Reading a minibinder interface, mutation by mutation

A tyrosine sits amid a helical patch on our target, a DUF1330 domain-containing protein from Actinomycetes. Its aromatic ring has small hydrophobic neighbors, with acidic residues and lysines to either side.

Target sequence: MSAYVISEVRIRDESLAGQYMKLAAASIEKHGGRYVVRGAEPVVAEGDWDDDRRVVVVEFPDMKHLEDWYASSDYVEALKLRKDAVDRRLLFVHGVAPSNSER

The starting design is an 85-residue minibinder: SRLLIRLVAFVNENLSEEQLNLFHRERDAFFARLKAETGLSPQEDAGSPEINAAVIRLMRIFRERLRREGFPEAAAVKFRFIEQQ

A model of the two together, with the target as the first chain:
């Protein structure tokens, strides 16, 4: 079952955020991840939302691939920049089983 | 569950960038030694009792390394998930 990283991101430093995102994307791709949403500003339909936060959603083949990525030395290179680059809330969630509908 | 993921998340959230760099160097060295001595790896044996026990040892080694490197406040930080076992 697919697993998802959901990040609600505020940029602290534009230059460092660019560098972080480049390294993070390379590590994600290496570990079989795929961006579903890549830093989009959400349309807020209901509830409170910080005006300057963006949404990132990454799909992995399963939770093991996701967790292996998160703990990987490849991702650690991005993490060296992360605290100065962005503030975030980070969630790991299971997806649902895909439909096998033939029509 | 994978105790390593909880430790990494705790370190990412609660430590400075310099202390994070120190953690990742210590972790890489630790798991290289573990692989050489036992054949276990955190990827291939993810979530096993043996790997989770190794993660507890890594946490203790890292706290001592923080003290040695002049970060006694960081070494005193509680690893809540470890204390609740």
């Amino acid at each position: 079952m697919s697993a998802y990283v959901i990040s609600e991101v505020r940029i602290r430093d534009e230059s460092l955020a660019g560098q972080y995102m480049k390294l993070a994307a390379a590590s994600i791709e290496k570990h079989g991840g795929r961006y579903v949403v890549r830093g989009a500003e959400p349309v807020v339909a209901e509830g409170d939302w910080d005006d300057d936060r963006r949404v990132v959603v990454v799909e992995f083949p399963d939770m093991k691939h996701l967790e292996d990525w998160y703990a990987s030395s490849d991702y650690v290179e991005a993490l060296k920049l992360r605290k100065d680059a962005v503030d975030r809330r980070l969630l790991f969630v299971h997806g649902v089983a895909p439909s096998n509908s033939e029509r | 569950s994978r105790l390593l993921i909880r430790l990494v998340a705790f370190v990412n959230e609660n430590l400075s960038e310099e202390q994070l760099n120190l953690f990742h160097r210590e972790r890489d060295a630790f798991f290289a030694r573990l692989k050489a001595e036992t054949g276990l790896s955190p990827q291939e044996d993810a979530g096993s009792p043996e790997i989770n026990a190794a993660v507890i040892r890594l946490m203790r080694i890292f706290r001592e390394r923080l003290r040695r490197e002049g970060f006694p406040e960081a070494a005193a930080v509680k690893f809540r998930f470890i204390e609740q076992q």

That tyrosine is the target's Tyr70, and the binder's first helix lies against it. The second helix passes the target's Ala71, Val76 and Lys80, while a later loop reaches its Lys64. Every structure here is a computed model, and every verdict on binding is a prediction drawn from such a model, not a measurement. Each trial mutates the best design so far, called the template, and is compared with it.

1. Q: What does N12T+L15F do? A: The pair is predicted to impair binding severely. In the template, first-helix Asn12 hydrogen-bonds to the target's Tyr70 and rests against Leu79, while its backbone and that of loop residue Leu15 bond to the target's Lys83. The variant cannot be placed reliably on the target, and the two mutations' effects cannot be separated.

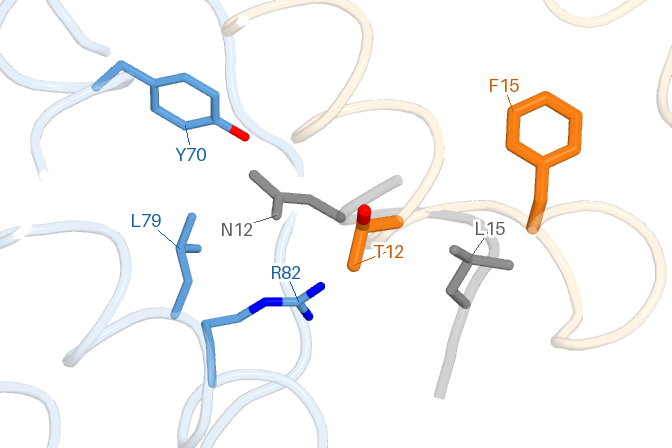
N12T+L15F, with old side chains in gray, new ones in orange and the target's Tyr70, Leu79 and Arg82 in blue. These views use one predicted model apiece and draw its polar contacts as dashes; the text goes by what most predictions agree on, which may be fewer bonds.

2. Q: How does N12F fare? A: Predicted affinity decreases sharply. Phenylalanine is much larger than the binder's Asn12 and cannot supply its side-chain hydrogen bond to the target's Tyr70. No dependable complex emerges, but both trials at this position are consistent with a need for asparagine's size and amide group.

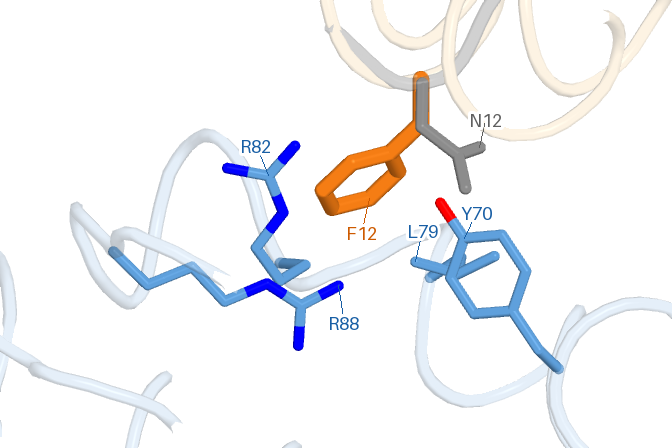
N12F laid onto the earlier design's pose, with the target's Tyr70, Leu79, Arg82 and Arg88.

3. Q: What about R2Y, near the binder's N-terminus? A: This variant is far less likely to bind, by the model. The binder's Arg2 lies against the target's Glu67 and forms salt bridges with it and Asp68. Tyrosine has no positive charge to offer this acidic patch, which may be why the variant finds no convincing placement.

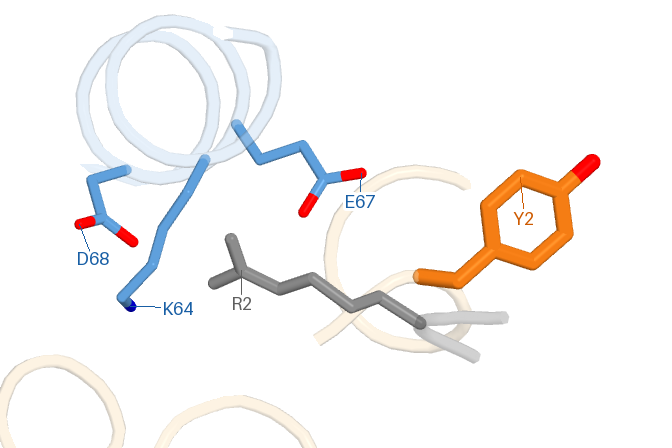
R2Y beside the target's Lys64, Glu67 and Asp68.

4. Q: What follows from N14Y, at the end of the first helix? A: It is predicted to impair binding. The binder's Asn14 only grazes the target's Lys83, yet with tyrosine there the arrangement of the complex becomes uncertain. So faint a contact does not explain the result.

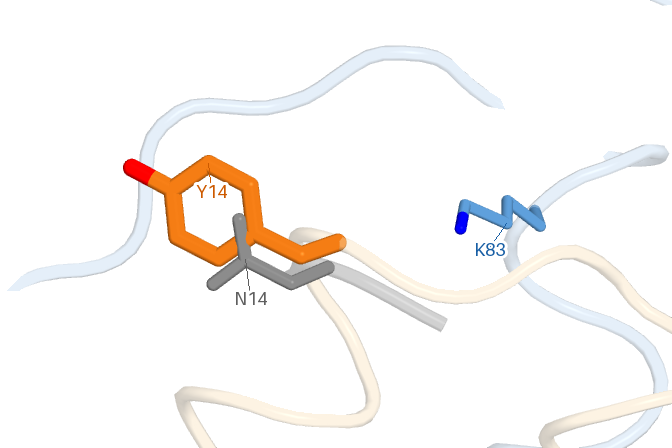
N14Y with the target's Lys83.

5. Q: How does the first helix take A9I? A: Predicted affinity decreases steeply. The binder's Ala9 sets its methyl group against the target's Tyr70. The isoleucine variant yields no trustworthy complex to inspect, but a plausible reading is that a larger, branched side chain crowds the ring.

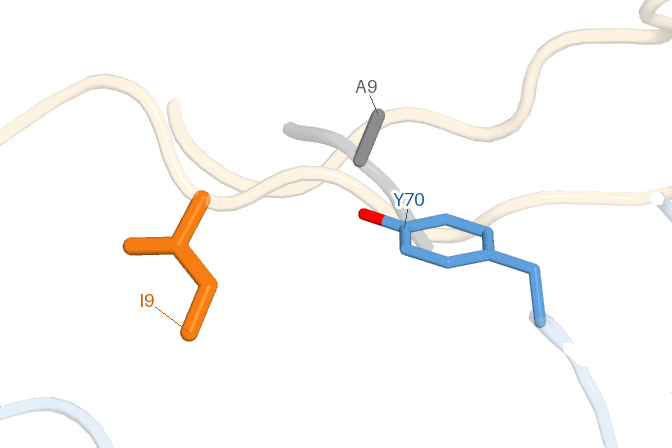
A9I overlaid on the earlier design's pose, with the target's Tyr70.

6. Q: What is the effect of V8N+L15V? A: By the model, the design becomes much less likely to bind. The binder's Val8 ordinarily leans on the target's Tyr70, and its Leu15 makes the backbone bond to Lys83. The variant has no well-defined docking. A polar amide may suit the ring poorly, or branched valine may distort the loop, but neither is tested alone.

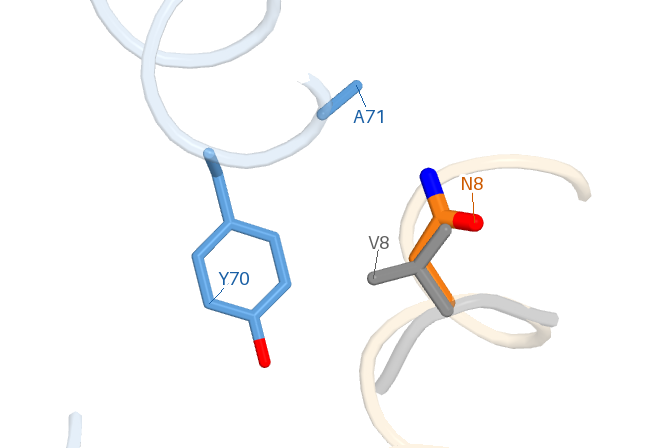
V8N near the target's Tyr70 and Ala71.

7. Q: What happens with E17N, early in the second helix? A: It is predicted to improve binding. The binder's Glu17 rests on the target's Lys80 but brings a negative charge close to Asp84. Asn17 keeps the Lys80 contact and adds a hydrogen bond to that residue's backbone. Both the new bond and relief from repulsion probably help. E17N enters the template.

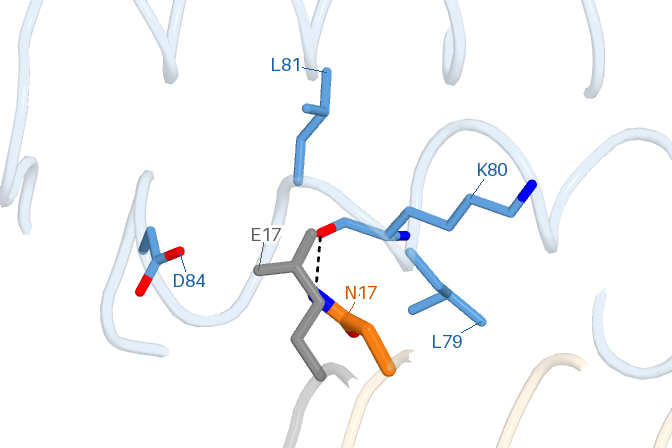
E17N among the target's Leu79, Lys80, Leu81 and Asp84.

8. Q: And Q43I, in the later loop? A: Predicted affinity decreases. The binder's Ile43 preserves the backbone hydrogen bond that glutamine makes to the target's Lys64, and it also presses against Asp68. Added contact is not always useful: a hydrophobic group may shield a carboxylate from water without offering a hydrogen bond in return. Gln43 stays.

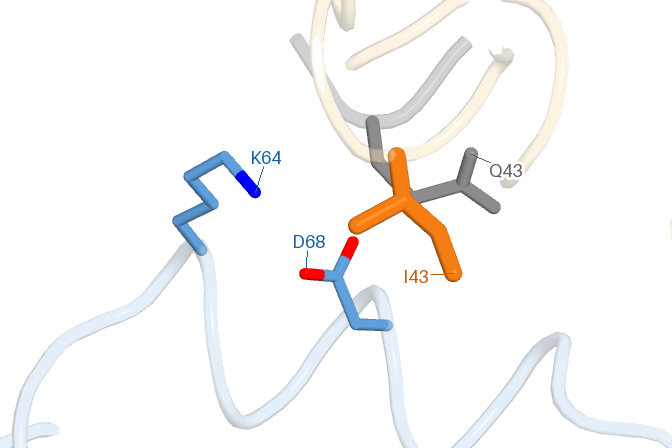
Q43I beside the target's Lys64 and Asp68.

9. Q: What does R27K do in the second helix? A: The design is more likely to bind, by the model. Lysine, like arginine, hydrogen-bonds to the backbone of the target's Ala71. Elsewhere, the binder's Asp28 gains a hydrogen bond to the target's Ser73, and its Asn12 loses the backbone bond to Lys83. The slimmer side chain may let the helix settle differently. R27K is carried forward.

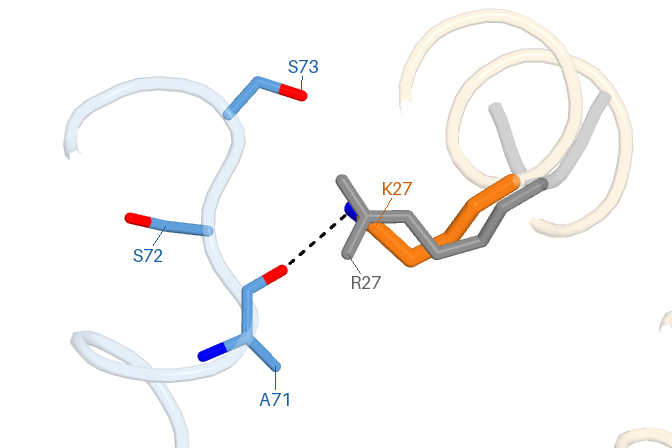
R27K with the target's Ala71, Ser72 and Ser73.

10. Q: How does N21D+Q43S fare? A: Predicted affinity increases, and both mutations join the template. On the second helix, Asn21 only brushes the target's Val76 and Lys80, whereas Asp21 lies against Lys80 and forms a salt bridge with it, despite the like charge of nearby Glu77. In the loop, Ser43 replaces glutamine's backbone bond and packing with hydrogen bonds to the target's Lys64 and Asp68. The binder's Glu44 also gains a salt bridge to Lys64. Either mutation, or both, could be responsible.

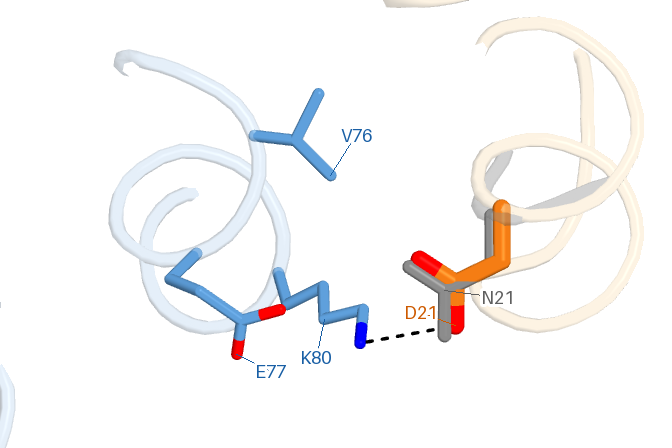
N21D near the target's Val76, Glu77 and Lys80.

11. Q: What comes of I5W, in the first helix? A: It is predicted to impair binding greatly. The binder's Ile5 fits against the target's Glu67 and Tyr70. Tryptophan keeps Glu67 but trades Tyr70 for Phe92, and the binder's Ser43 loses its bonds to Lys64 and Asp68. The bulky ring seems to disturb the fit well beyond its own position.

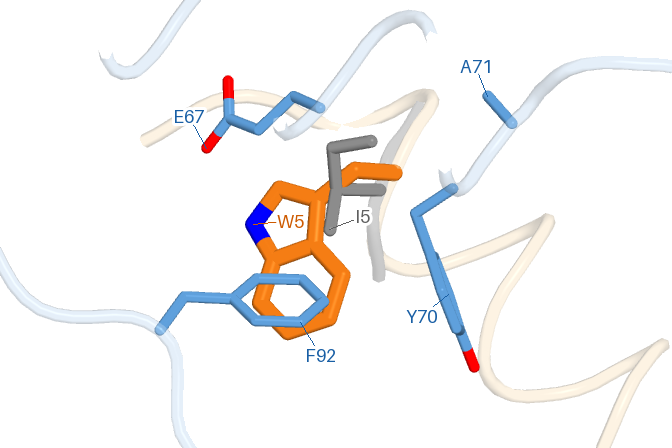
I5W among the target's Glu67, Tyr70, Ala71 and Phe92.

12. Q: What about F30Y, in the second helix? A: Predicted affinity is essentially unchanged. Neither phenylalanine nor tyrosine makes lasting contact with the target here, so the added hydroxyl presumably has nothing to contribute to the interface. The template keeps Phe30.

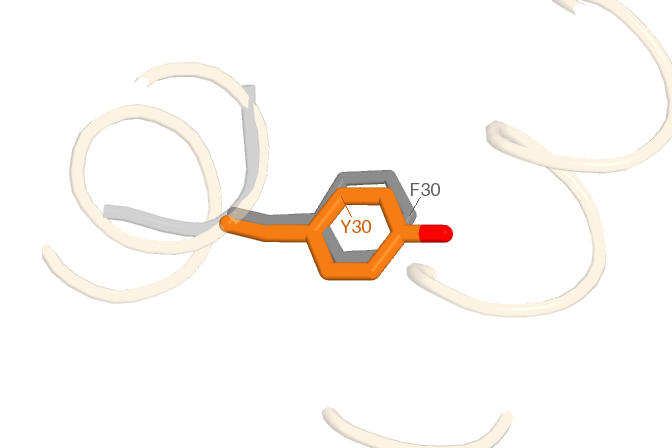
F30Y, with no target residue close enough to draw.

13. Q: How does the loop between the first two helices take S16W? A: The variant is far less likely to bind, by the model. The binder's Ser16 hardly reaches the target's Lys83, while tryptophan lies against it. The binder's Asn12 regains its backbone bond to Lys83, and its Glu13 forms a salt bridge with the target's Arg82. However, Asn12 loses its bond to Tyr70, and the binder's Asn17 lets go of Lys80. Those losses apparently outweigh the gains.

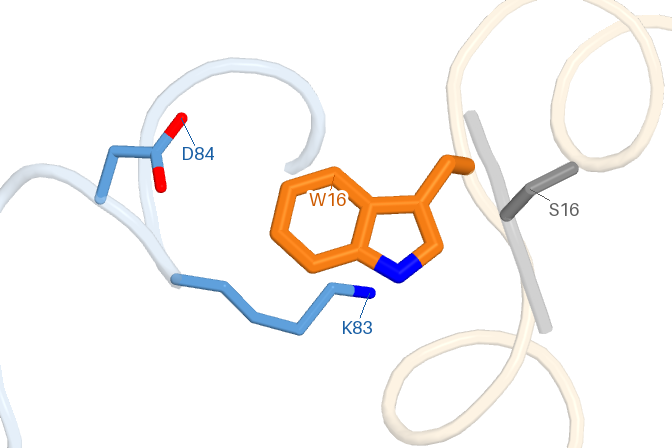
S16W beside the target's Lys83 and Asp84.

14. Q: What is the effect of T38S, late in the second helix? A: By the model, binding is about as likely as before, and Thr38 stays. Neither side chain steadily touches the target. The binder's Ser43 and Glu44 lose their bonds to the target's Lys64, which suggests that those particular links are dispensable.

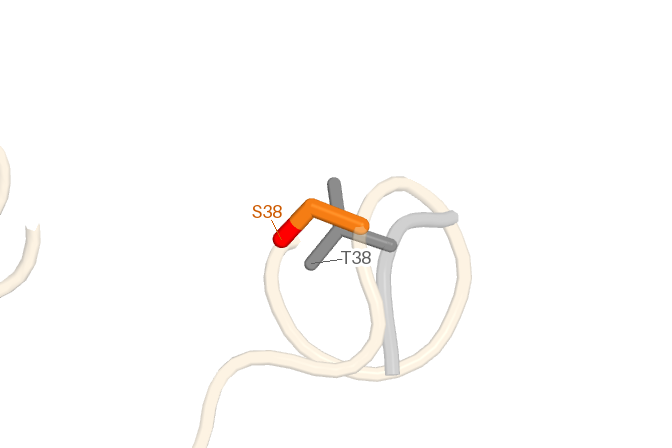
T38S, with no target residue within drawing range.

15. Q: What happens with L15D? A: Predicted affinity decreases dramatically. The binder's Leu15 bonds to the target's Lys83 through its backbone, which aspartate could do in principle, yet the variant has no reliable bound arrangement. Leucine may help hold this loop in shape. That would also fit the phenylalanine and valine variants, although each carries another mutation.

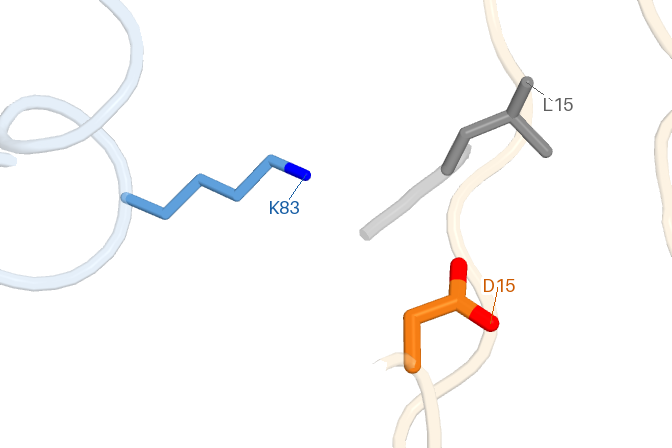
L15D placed on the earlier design's pose, with the target's Lys83.

16. Q: What does E44D do in the later loop? A: It is predicted to leave binding much the same. The binder's Glu44 forms a salt bridge with the target's Lys64, which the shorter aspartate scarcely reaches. As in trial 14, this bridge appears to count for little. The template retains Glu44.

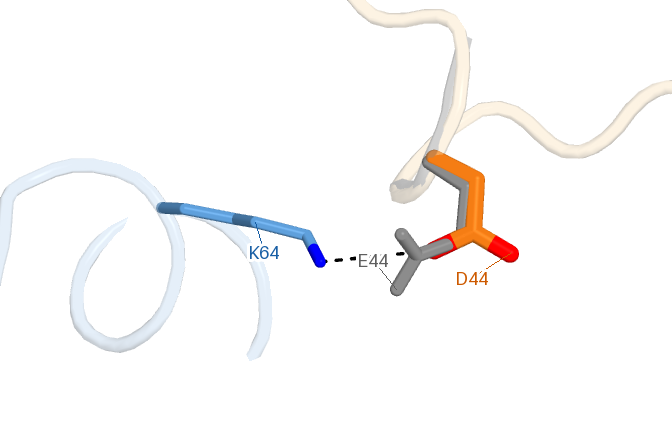
E44D near the target's Lys64.

17. Q: How does I5G fare? A: The design is much less likely to bind, by the model. Glycine gives up isoleucine's packing against the target's Glu67 and Tyr70. The binder's Ala9 also leaves Tyr70, its Asn12 touches that residue instead of hydrogen-bonding to it, and its Ser43 loses the bond to Lys64. Together with I5W, this suggests a need for a medium-sized hydrophobic side chain. Glycine may also loosen the helix.

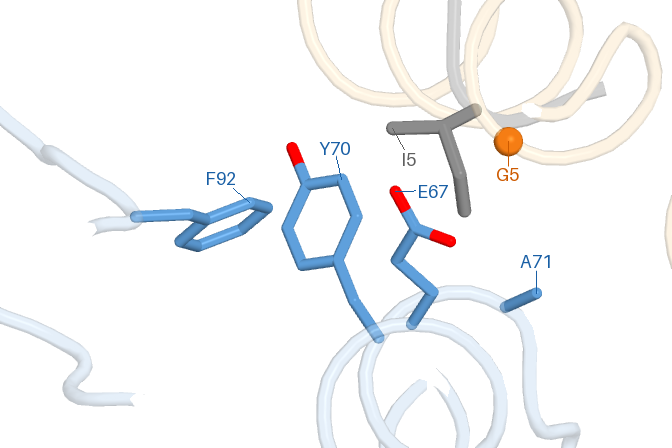
I5G with the target's Glu67, Tyr70, Ala71 and Phe92.

18. Q: What follows from S43D? A: It is predicted to impair binding heavily. The binder's Ser43 hydrogen-bonds to the target's Lys64 and Asp68, whereas aspartate confronts Asp68 with another negative charge. The binder's Glu44 loses its salt bridge and its Ile5 slips off the target's Tyr70, so repulsion may be shifting the wider interface.

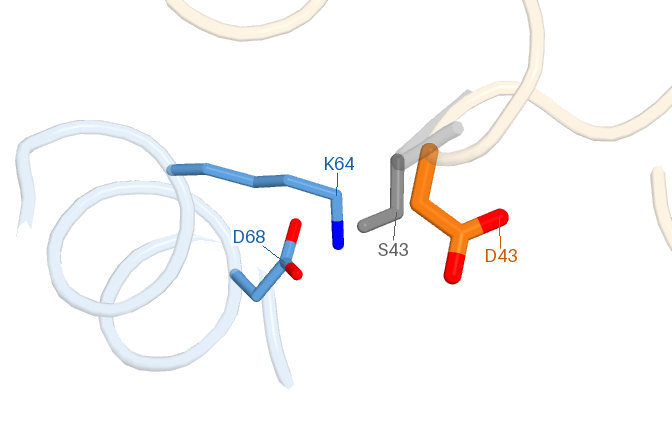
S43D beside the target's Lys64 and Asp68.

19. Q: What comes of H24W, in the second helix? A: Predicted affinity decreases. The binder's His24 rests on the target's Val76. Tryptophan keeps that contact and spreads over Ala71, Ser72 and Ser73, while the binder's Glu44 loses its bridge to Lys64. Since that loss is tolerated in other trials, the contacts offer no clear explanation, though the larger ring may fit awkwardly.

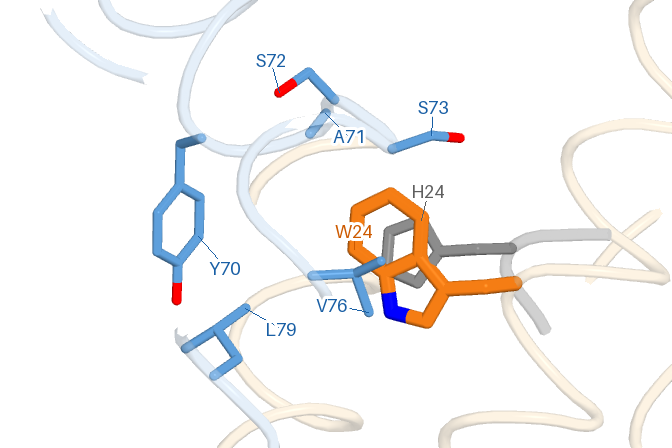
H24W among the target's Tyr70, Ala71, Ser72, Ser73, Val76 and Leu79.

The best design overall is the template from trial 10, which carries E17N+N21D+R27K+Q43S. Its interface is modeled with confidence, and its predicted affinity is far higher than that of the starting design.

Final sequence: SRLLIRLVAFVNENLSNEQLDLFHREKDAFFARLKAETGLSPSEDAGSPEINAAVIRLMRIFRERLRREGFPEAAAVKFRFIEQQ

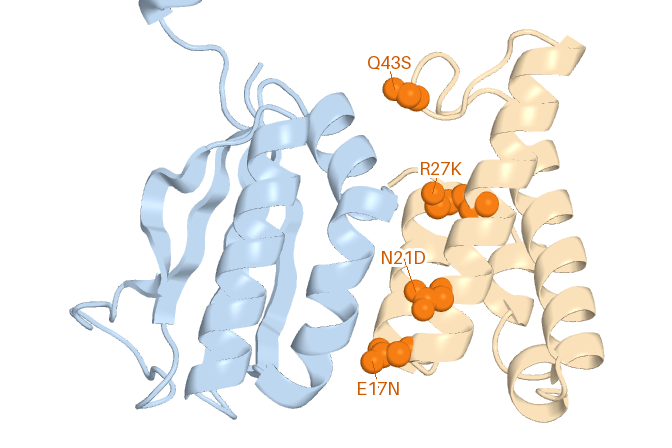
The whole final complex, with the target in pale blue, the binder in pale orange and side chains that differ from the start as orange spheres.

So what does this target want from a binder? Around its Tyr70, the predictions favor a closely fitted first helix: medium-sized hydrophobic Ile5 and Val8, small Ala9, and Asn12 to supply a hydrogen bond. They also favor keeping Leu15 and a small Ser16 in the loop beside the target's Lys83. The binder's Arg2 matters in the starting design, opposite the target's Glu67 and Asp68, although it is not among the final contacts.

Along the second helix, the favored design meets the target's Lys80 with neutral Asn17 and acidic Asp21, covers Val76 with Leu20 and His24, and bonds to Ala71 and Ser73 through Lys27 and Asp28. Binder position 43, facing the target's Asp68, does best with a neutral polar side chain, though the benefit of Ser43 is seen only together with Asp21. Conservative mutations at binder positions 30, 38 and 44 make little predicted difference.

The predictions argue against negative charge beside the target's Asp68 or Asp84, against removing the side chain at binder position 5, and against extra bulk at positions 5, 9, 12, 14, 16 and 24. Above all, they favor preserving the fit around the target's Tyr70 over reaching for more surface.